The target is the ribonuclease P protein component from Cyanophyceae.

Target sequence: MALPKANRLKSRHDFQAVFREGLRRNSSHFTLRALKPSSAKKSSLDTAAKTQPADDVQDIPSTLIGVSISTKVSKRAVVRNRIKRQITAAMQQLLPRLAPGWKLVVIVKPTAAESKCGSQQFLQELEQLLAQTEVLHGHS

Starting sequence of the 65-residue minibinder: QDYLLEGMREMARLLRKHGIDVSSSELTMMALDELAERTGDPEVEMQAIYVTMLMNDAADDAADQ

Predicted starting complex, target first:
């Protein structure tokens, strides 16, 4: 199941910003690219900074999340989709603890398909990975 | 509005620039990954990751039907 629409990273502009300017953290099965809410957004509160057309979310922008699982993880679409659902389930459990305004991309490593990896393991790993950033409230 | 269609068009254009002509989204994704490895070009790698993300979402949405 995909993340709620309000939390999906979709635009090329946002993705490029995450990849070019975001921080990078690694774990056994994932690379996290994370872009902190921009100071350009703060300095342009009432000016034409790049606004996303995702409806009227201007008061408190939701944190956007994207997941990328290449054919190098598995050439089988059913396997890639299973892994994606495990990751999105984990991210949905963590959503209430995420600071707003961040943009996140989770890039899956081939190791995610090679070992017996379950939803519990992915949740713990993603929580620890996010705890290395300011995006996760109150835990490490 | 249709980020996947736009992304696939841009990637087909990039592949044609490098002499690669593909007719499906799966072949496009695989060719982009191979091109990124071969060239070491971080821009190609970034585009491959982006289009793959959009394809993963589309497949997940289709499975919910």
């Amino acid at each position: 199941m995909a993340l709620p629409k309000a939390n999906r990273l979709k635009s090329r502009h946002d993705f490029q910003a995450v990849f070019r300017e975001g921080l990078r953290r690694n774990s056994s099965h994932f690379t996290l690219r994370a872009l902190k809410p921009s100071s350009a957004k703060k300095s342009s509160l009432d000016t034409a900074a790049k606004t996303q057309p995702a409806d009227d979310v201007q008061d408190i922008p939701s944190t956007l999340i994207g997941v990328s699982i290449s054919t190098k993880v598995s050439k089988r679409a059913v396997v890639r989709n299973r892994i994606k659902r495990q990751i999105t389930a984990a991210m949905q459990q963590l959503l209430p603890r995420l600071a707003p305004g961040w943009k996140l991309v989770v890039i899956v490593k081939p190791t995610a398909a090679e070992s017996k990896c379950g939803s519990q393991q992915f949740l713990q790993e993603l929580e620890q990975l996010l705890a290395q950033t300011e995006v996760l409230h109150g835990h490490s | 509005q249709d980020y996947l269609l736009e992304g696939m068009r841009e990637m087909a254009r990039l592949l044609r620039k490098h002499g690669i002509d593909v007719s499906s989204s799966e072949l496009t994704m695989m060719a982009l990954d191979e091109l990124a490895e071969r060239t070491g070009d971080p821009e190609v790698e970034m585009q491959a990751i982006y289009v793959t993300m959009l394809m993963n979402d589309a497949a997940d949405d289709a499975a919910d039907q």

Every structure and every effect on binding described here is computed, not measured.

The first design puts tryptophan in place of Asp57, a residue of binder helix 3 that forms salt bridges with target Lys10 and Lys84. It underperforms in silico, and the starting design remains the parent sequence. The tryptophan lies against target Leu3, Arg8, Lys10 and Gly66 and hydrogen-bonds to the Leu9 backbone, but these contacts apparently cannot make up for removing a carboxylate from between two lysines.

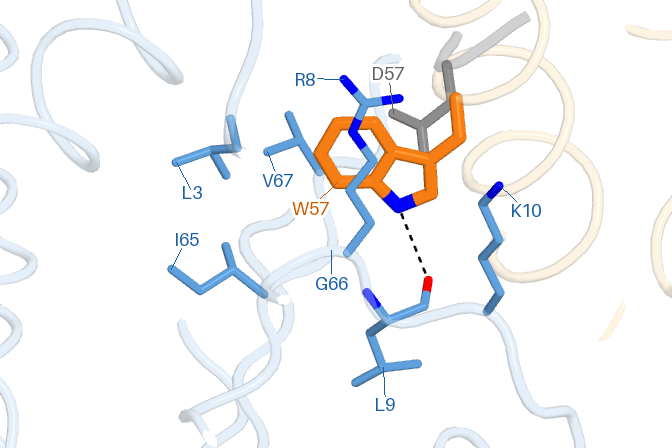
Tryptophan (orange, new) in place of Asp57 (gray, old), with target residues including Leu3, Arg8, Leu9 and Lys10 in blue. Throughout, dashed lines are the polar contacts of just the one model drawn; the text follows the consensus of the predictions, so the two can differ.

In helix 1, aspartate is tried in place of Glu10, which only grazes target Arg12. The replacement is predicted to strengthen binding and enters the parent sequence. Binder Asp10 forms a salt bridge with that arginine, suggesting that the shorter side chain positions its polar end better.

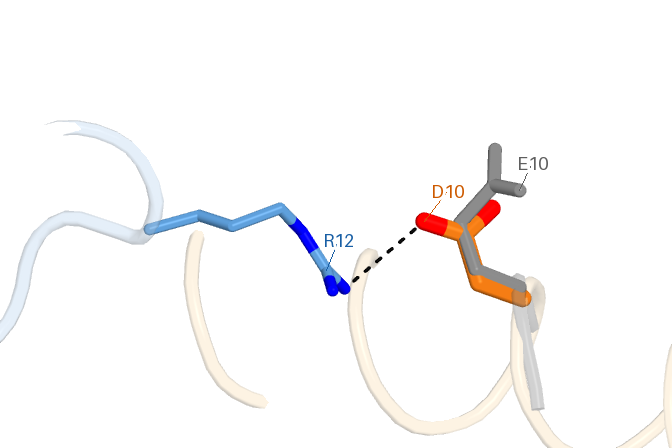
Aspartate in place of Glu10, with target Arg12.

Binder Met46, in helix 3, rests against target Phe15, Gln16 and Phe19. Glutamate in its place is expected to hurt binding and is not kept. The glutamate still touches both rings and gains a salt bridge with target Arg20, but loses the glutamine contact. A charged group probably suits this aromatic patch less well than methionine does.

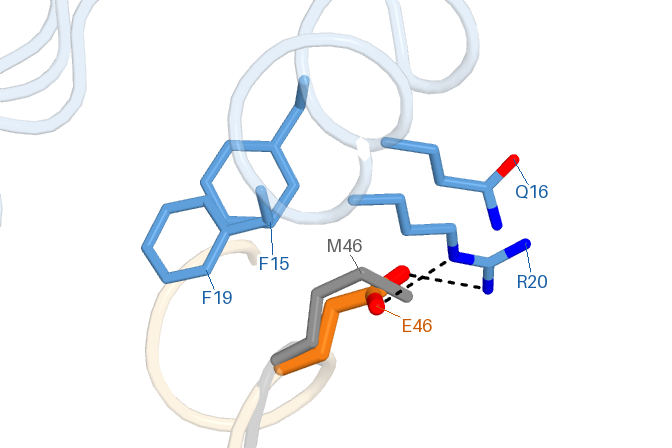
Glutamate in place of Met46, with target Phe15, Gln16, Phe19 and Arg20.

The next design has aspartate in place of Glu37, the helix 2 residue that pairs with target Lys72. Predicted binding is essentially unchanged, and the parent sequence keeps glutamate. The salt bridge survives, perhaps because the flexible lysine can reach an acid of either length.

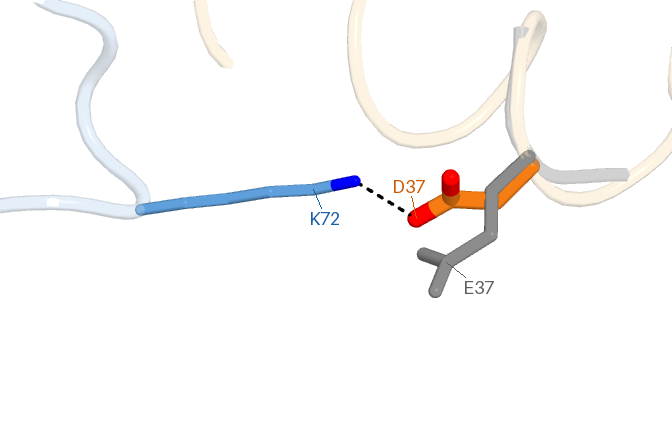
Aspartate in place of Glu37, with target Lys72.

Aspartate is then put in place of Met53, which extends from helix 3 to target Leu9, Phe15 and strand residues Gly66, Val67 and Ser68. This design underperforms by a wide margin in silico. The aspartate hydrogen-bonds to the backbone of target Val67 but no longer reaches Leu9 or Ser68. It likely fills this largely nonpolar site poorly and pays a penalty for shedding water.

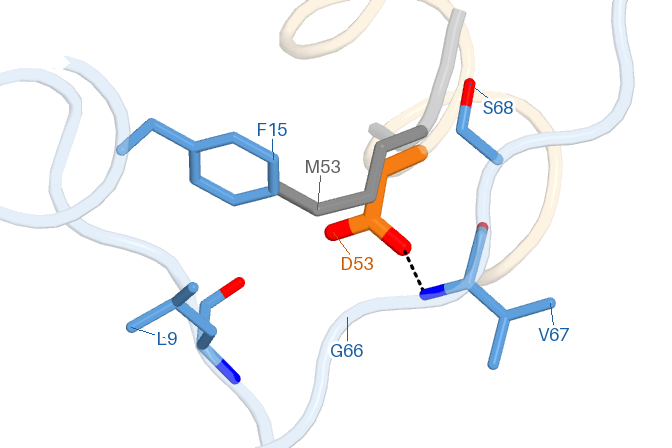
Aspartate in place of Met53, with target Leu9, Phe15, Gly66, Val67 and Ser68.

Near the end of helix 3, asparagine goes in place of Asp64, which in the parent sequence only brushes target Ala2 and Arg85. The computed effect is neutral, and aspartate stays. The asparagine hydrogen-bonds to target Arg85, a peripheral contact that seems to add little.

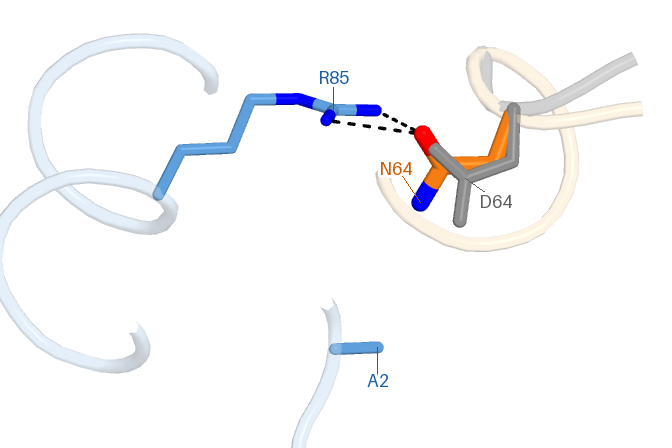
Asparagine in place of Asp64, with target Ala2 and Arg85.

Binder Tyr3, in helix 1, lies against target Lys10 and Ser11. Glutamate in its place is predicted to weaken binding. It touches only the lysine and forms no salt bridge, so the packing surface of the ring appears to be lost without compensation.

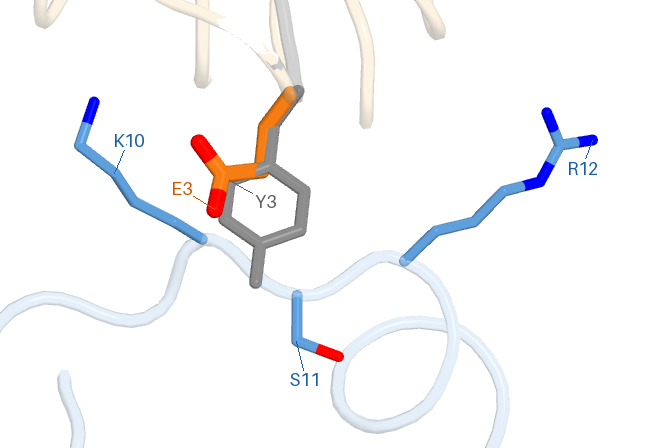
Glutamate in place of Tyr3, with target Lys10, Ser11 and Arg12.

Another design carries tyrosine in place of Asp61, the helix 3 partner of target Arg8 in a salt bridge. It underperforms the parent sequence in silico. The tyrosine finds no lasting contact with the target, and a hydrogen bond from binder Asp33 to target Thr71 also disappears. Loss of the charge pair is the simplest explanation.

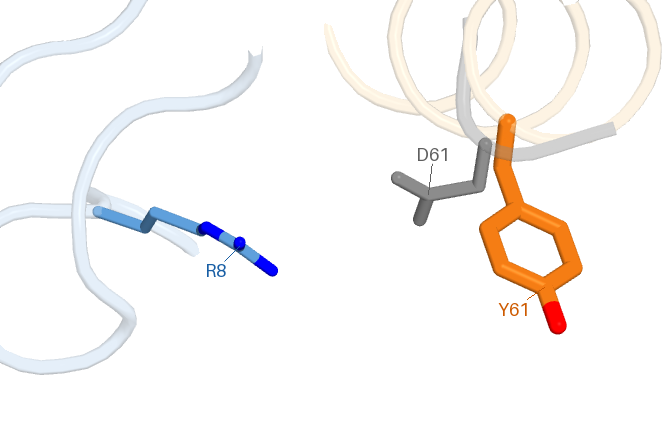
Tyrosine in place of Asp61, with target Arg8.

Two helix 3 replacements are made together: glutamate in place of Gln47, which hydrogen-bonds to target Arg12, and aspartate in place of Ala63, which has only marginal contact with target Asn81 and Arg85. The pair is expected to hurt binding, and the parent sequence stands. Binder Glu47 forms a salt bridge with target Arg12 and a hydrogen bond to target Gln16, while binder Asp63 hydrogen-bonds to target Asn81. These seemingly favorable contacts do not explain the result, and neither replacement can be blamed alone.

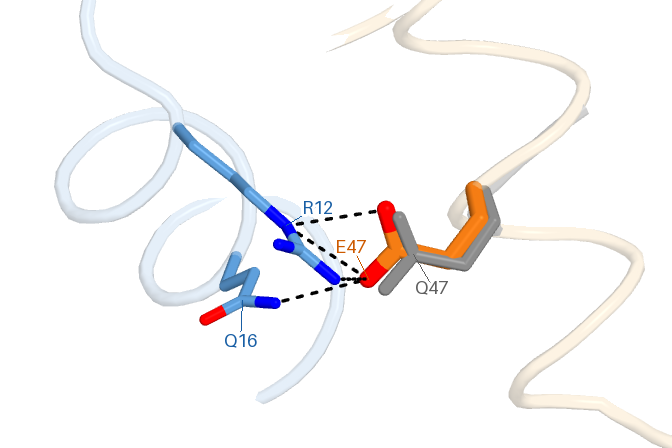
Glutamate in place of Gln47, with target Arg12 and Gln16.

Aspartate in place of Ala63 is next combined with valine in place of Thr39, a helix 2 residue with no persistent target contact. This design outperforms the parent sequence in silico, and both replacements are carried forward. The aspartate again hydrogen-bonds to target Asn81, while the valine stays out of the interface. Elsewhere, binder Asp33 gains packing and a hydrogen bond with target Ser70, and binder Asp10 settles against target Arg12. Binder Glu26 loses its salt bridge with target Arg80, and binder Met29 and Met30 leave target Thr71. Helix 2 may therefore sit differently, but neither replacement is tested alone.

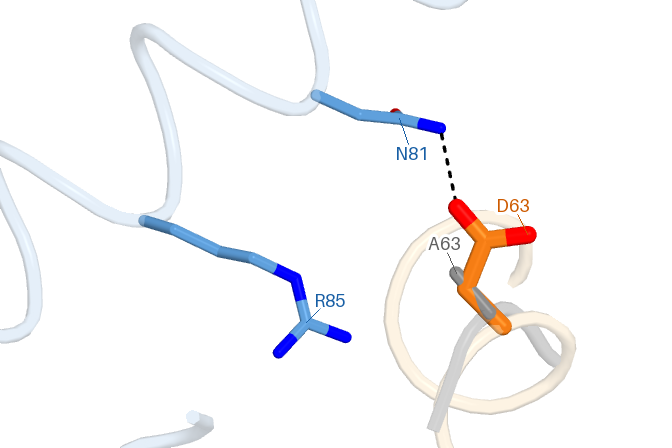
Aspartate in place of Ala63, with target Asn81 and Arg85.

Alanine is introduced in place of Gly7, a helix 1 position that does not regularly touch the target. The prediction is that this weakens binding. The added methyl group just reaches target Arg12, and binder Asp33 loses its contacts with target Ser70 and Lys72. Even a small side chain here may disturb how the binder sits.

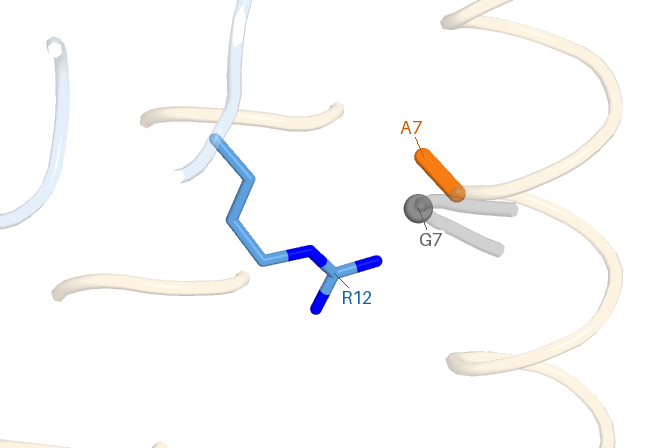
Alanine in place of Gly7, with target Arg12.

In helix 2, leucine is put in place of Glu37, which still forms its salt bridge with target Lys72. This is expected to hurt binding severely. Leucine hardly touches the lysine, and binder Asp33 loses its hydrogen bond to target Ser70, although binder Glu26, Met29 and Met30 recover their earlier contacts. Since aspartate is tolerated here, the negative charge is probably what matters.

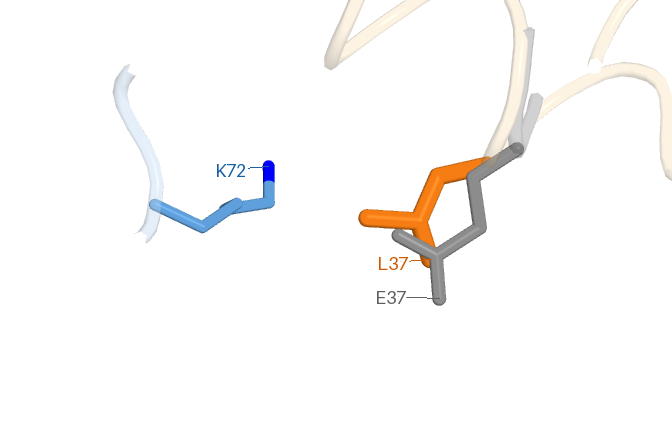
Leucine in place of Glu37, with target Lys72.

With tryptophan in place of Tyr3, whose ring meets target Lys10 and Ser11, the design greatly underperforms in silico. The tryptophan makes no sustained target contact, and among other shifts binder Asp10 loses both its packing and its salt bridge with target Arg12. Taken with the glutamate result, this suggests that the site suits the size and shape of tyrosine, and that being aromatic is not enough.

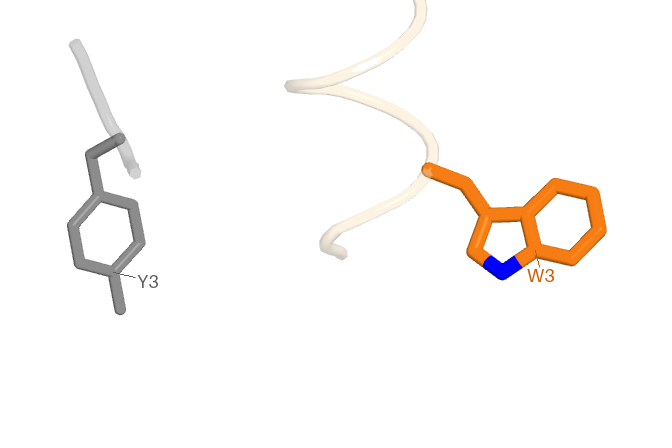
Tryptophan in place of Tyr3, with the old binder overlaid on the new pose and no target residue near enough to be drawn.

Binder Thr52, in helix 3, sits against target Ile69 and Ser70. Asparagine in its place is predicted to weaken binding sharply. It touches the same two residues, while changes elsewhere include lost hydrogen bonds from binder Asp33 to target Ser70 and from binder Asp63 to target Asn81. A polar amide is plausibly a poorer neighbor for the target isoleucine than the methyl-bearing branch of threonine.

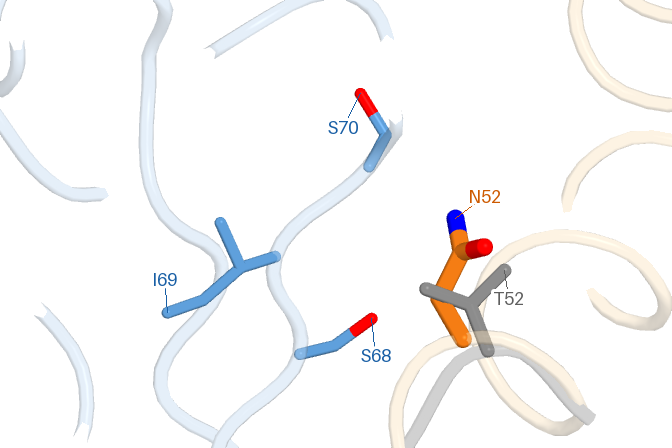
Asparagine in place of Thr52, with target Ser68, Ile69 and Ser70.

Serine is then tried in place of Asp10, which lies against target Arg12 and forms a salt bridge with it. The design is about level with the parent sequence in silico, so aspartate is retained. Serine hydrogen-bonds to the arginine, implying that a short polar side chain may suffice without a charge.

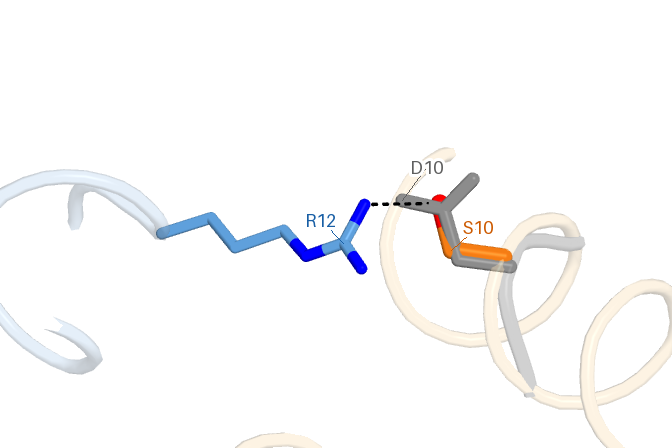
Serine in place of Asp10, with target Arg12.

Aspartate in place of Glu37, the partner of target Lys72, recurs in the parent sequence that now carries Val39 and Asp63. Again it is expected neither to help nor to hurt, and it is not adopted. The salt bridge persists, and an additional one between binder Glu34 and target Lys75 brings no evident benefit. Either acid appears to serve.

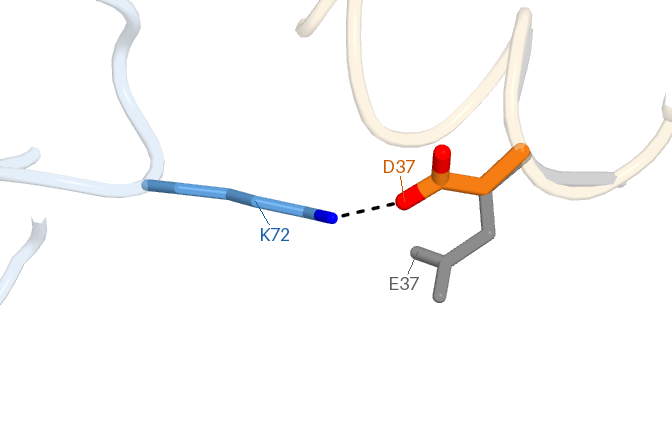
Aspartate in place of Glu37, shown beside target Lys72.

The next design has isoleucine in place of Thr52, the neighbor of target Ile69 and Ser70. The replacement is predicted to strengthen binding and joins the parent sequence. Isoleucine keeps both contacts, and binder Met29 now lies against target Ser70, Thr71 and Arg80, although binder Asp63 loses its hydrogen bond to target Asn81 and binder Asp33 its packing with target Ser70. The order of isoleucine, then threonine, then asparagine suggests a preference for a nonpolar, branched side chain.

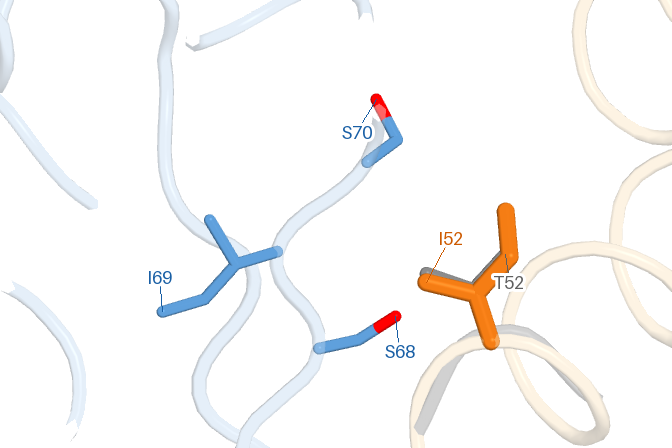
Isoleucine in place of Thr52, with target Ser68, Ile69 and Ser70.

In helix 2, leucine goes in place of Met30, which at this stage touches target Lys75. Computed binding stays about the same, and methionine is kept. The leucine contacts target Thr71 instead, and binder Asp33 stops packing against target Lys72. This target loop seems to accept either nonpolar side chain.

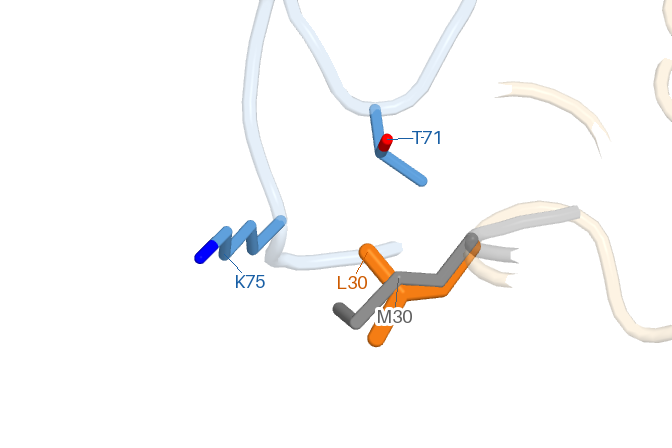
Leucine in place of Met30, with target Thr71 and Lys75.

The best design overall has aspartate in place of Glu10, valine in place of Thr39, isoleucine in place of Thr52 and aspartate in place of Ala63. It far outperforms the starting design in silico, and its interface is predicted with confidence.

Final sequence: QDYLLEGMRDMARLLRKHGIDVSSSELTMMALDELAERVGDPEVEMQAIYVIMLMNDAADDADDQ

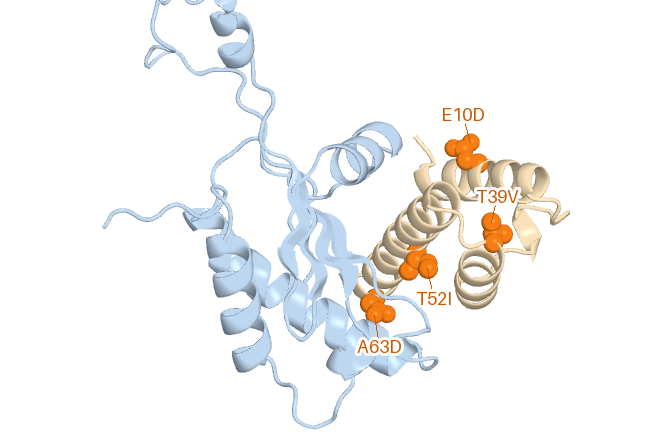
The final complex, with the target in pale blue, the binder in pale orange and the side chains that differ from the start as orange spheres.

Against this target, the predictions favor a binder whose helix 3 presents a nonpolar face flanked by acids. Binder Met46 and Met53 cover the patch around target Phe15, Phe19 and the adjacent strand, and a branched nonpolar residue at binder position 52 suits target Ile69. Binder Ile49, Tyr50, Leu54 and Asn56 also line this face in the model, although none is varied.

Around that core, the predictions favor acids at binder position 57 for target Lys10 and Lys84, at 61 for target Arg8, and at 37, in either length, for target Lys72. In helix 1 they favor Tyr3, Gly7 and a short polar residue at position 10 facing target Arg12. Binder Val39 and Asp63 are supported only as a pair. The changes to avoid are acids on the nonpolar patch, asparagine at position 52, and aromatic or aliphatic residues in place of the acids at 37, 57 and 61, even where the replacement adds contacts in the model.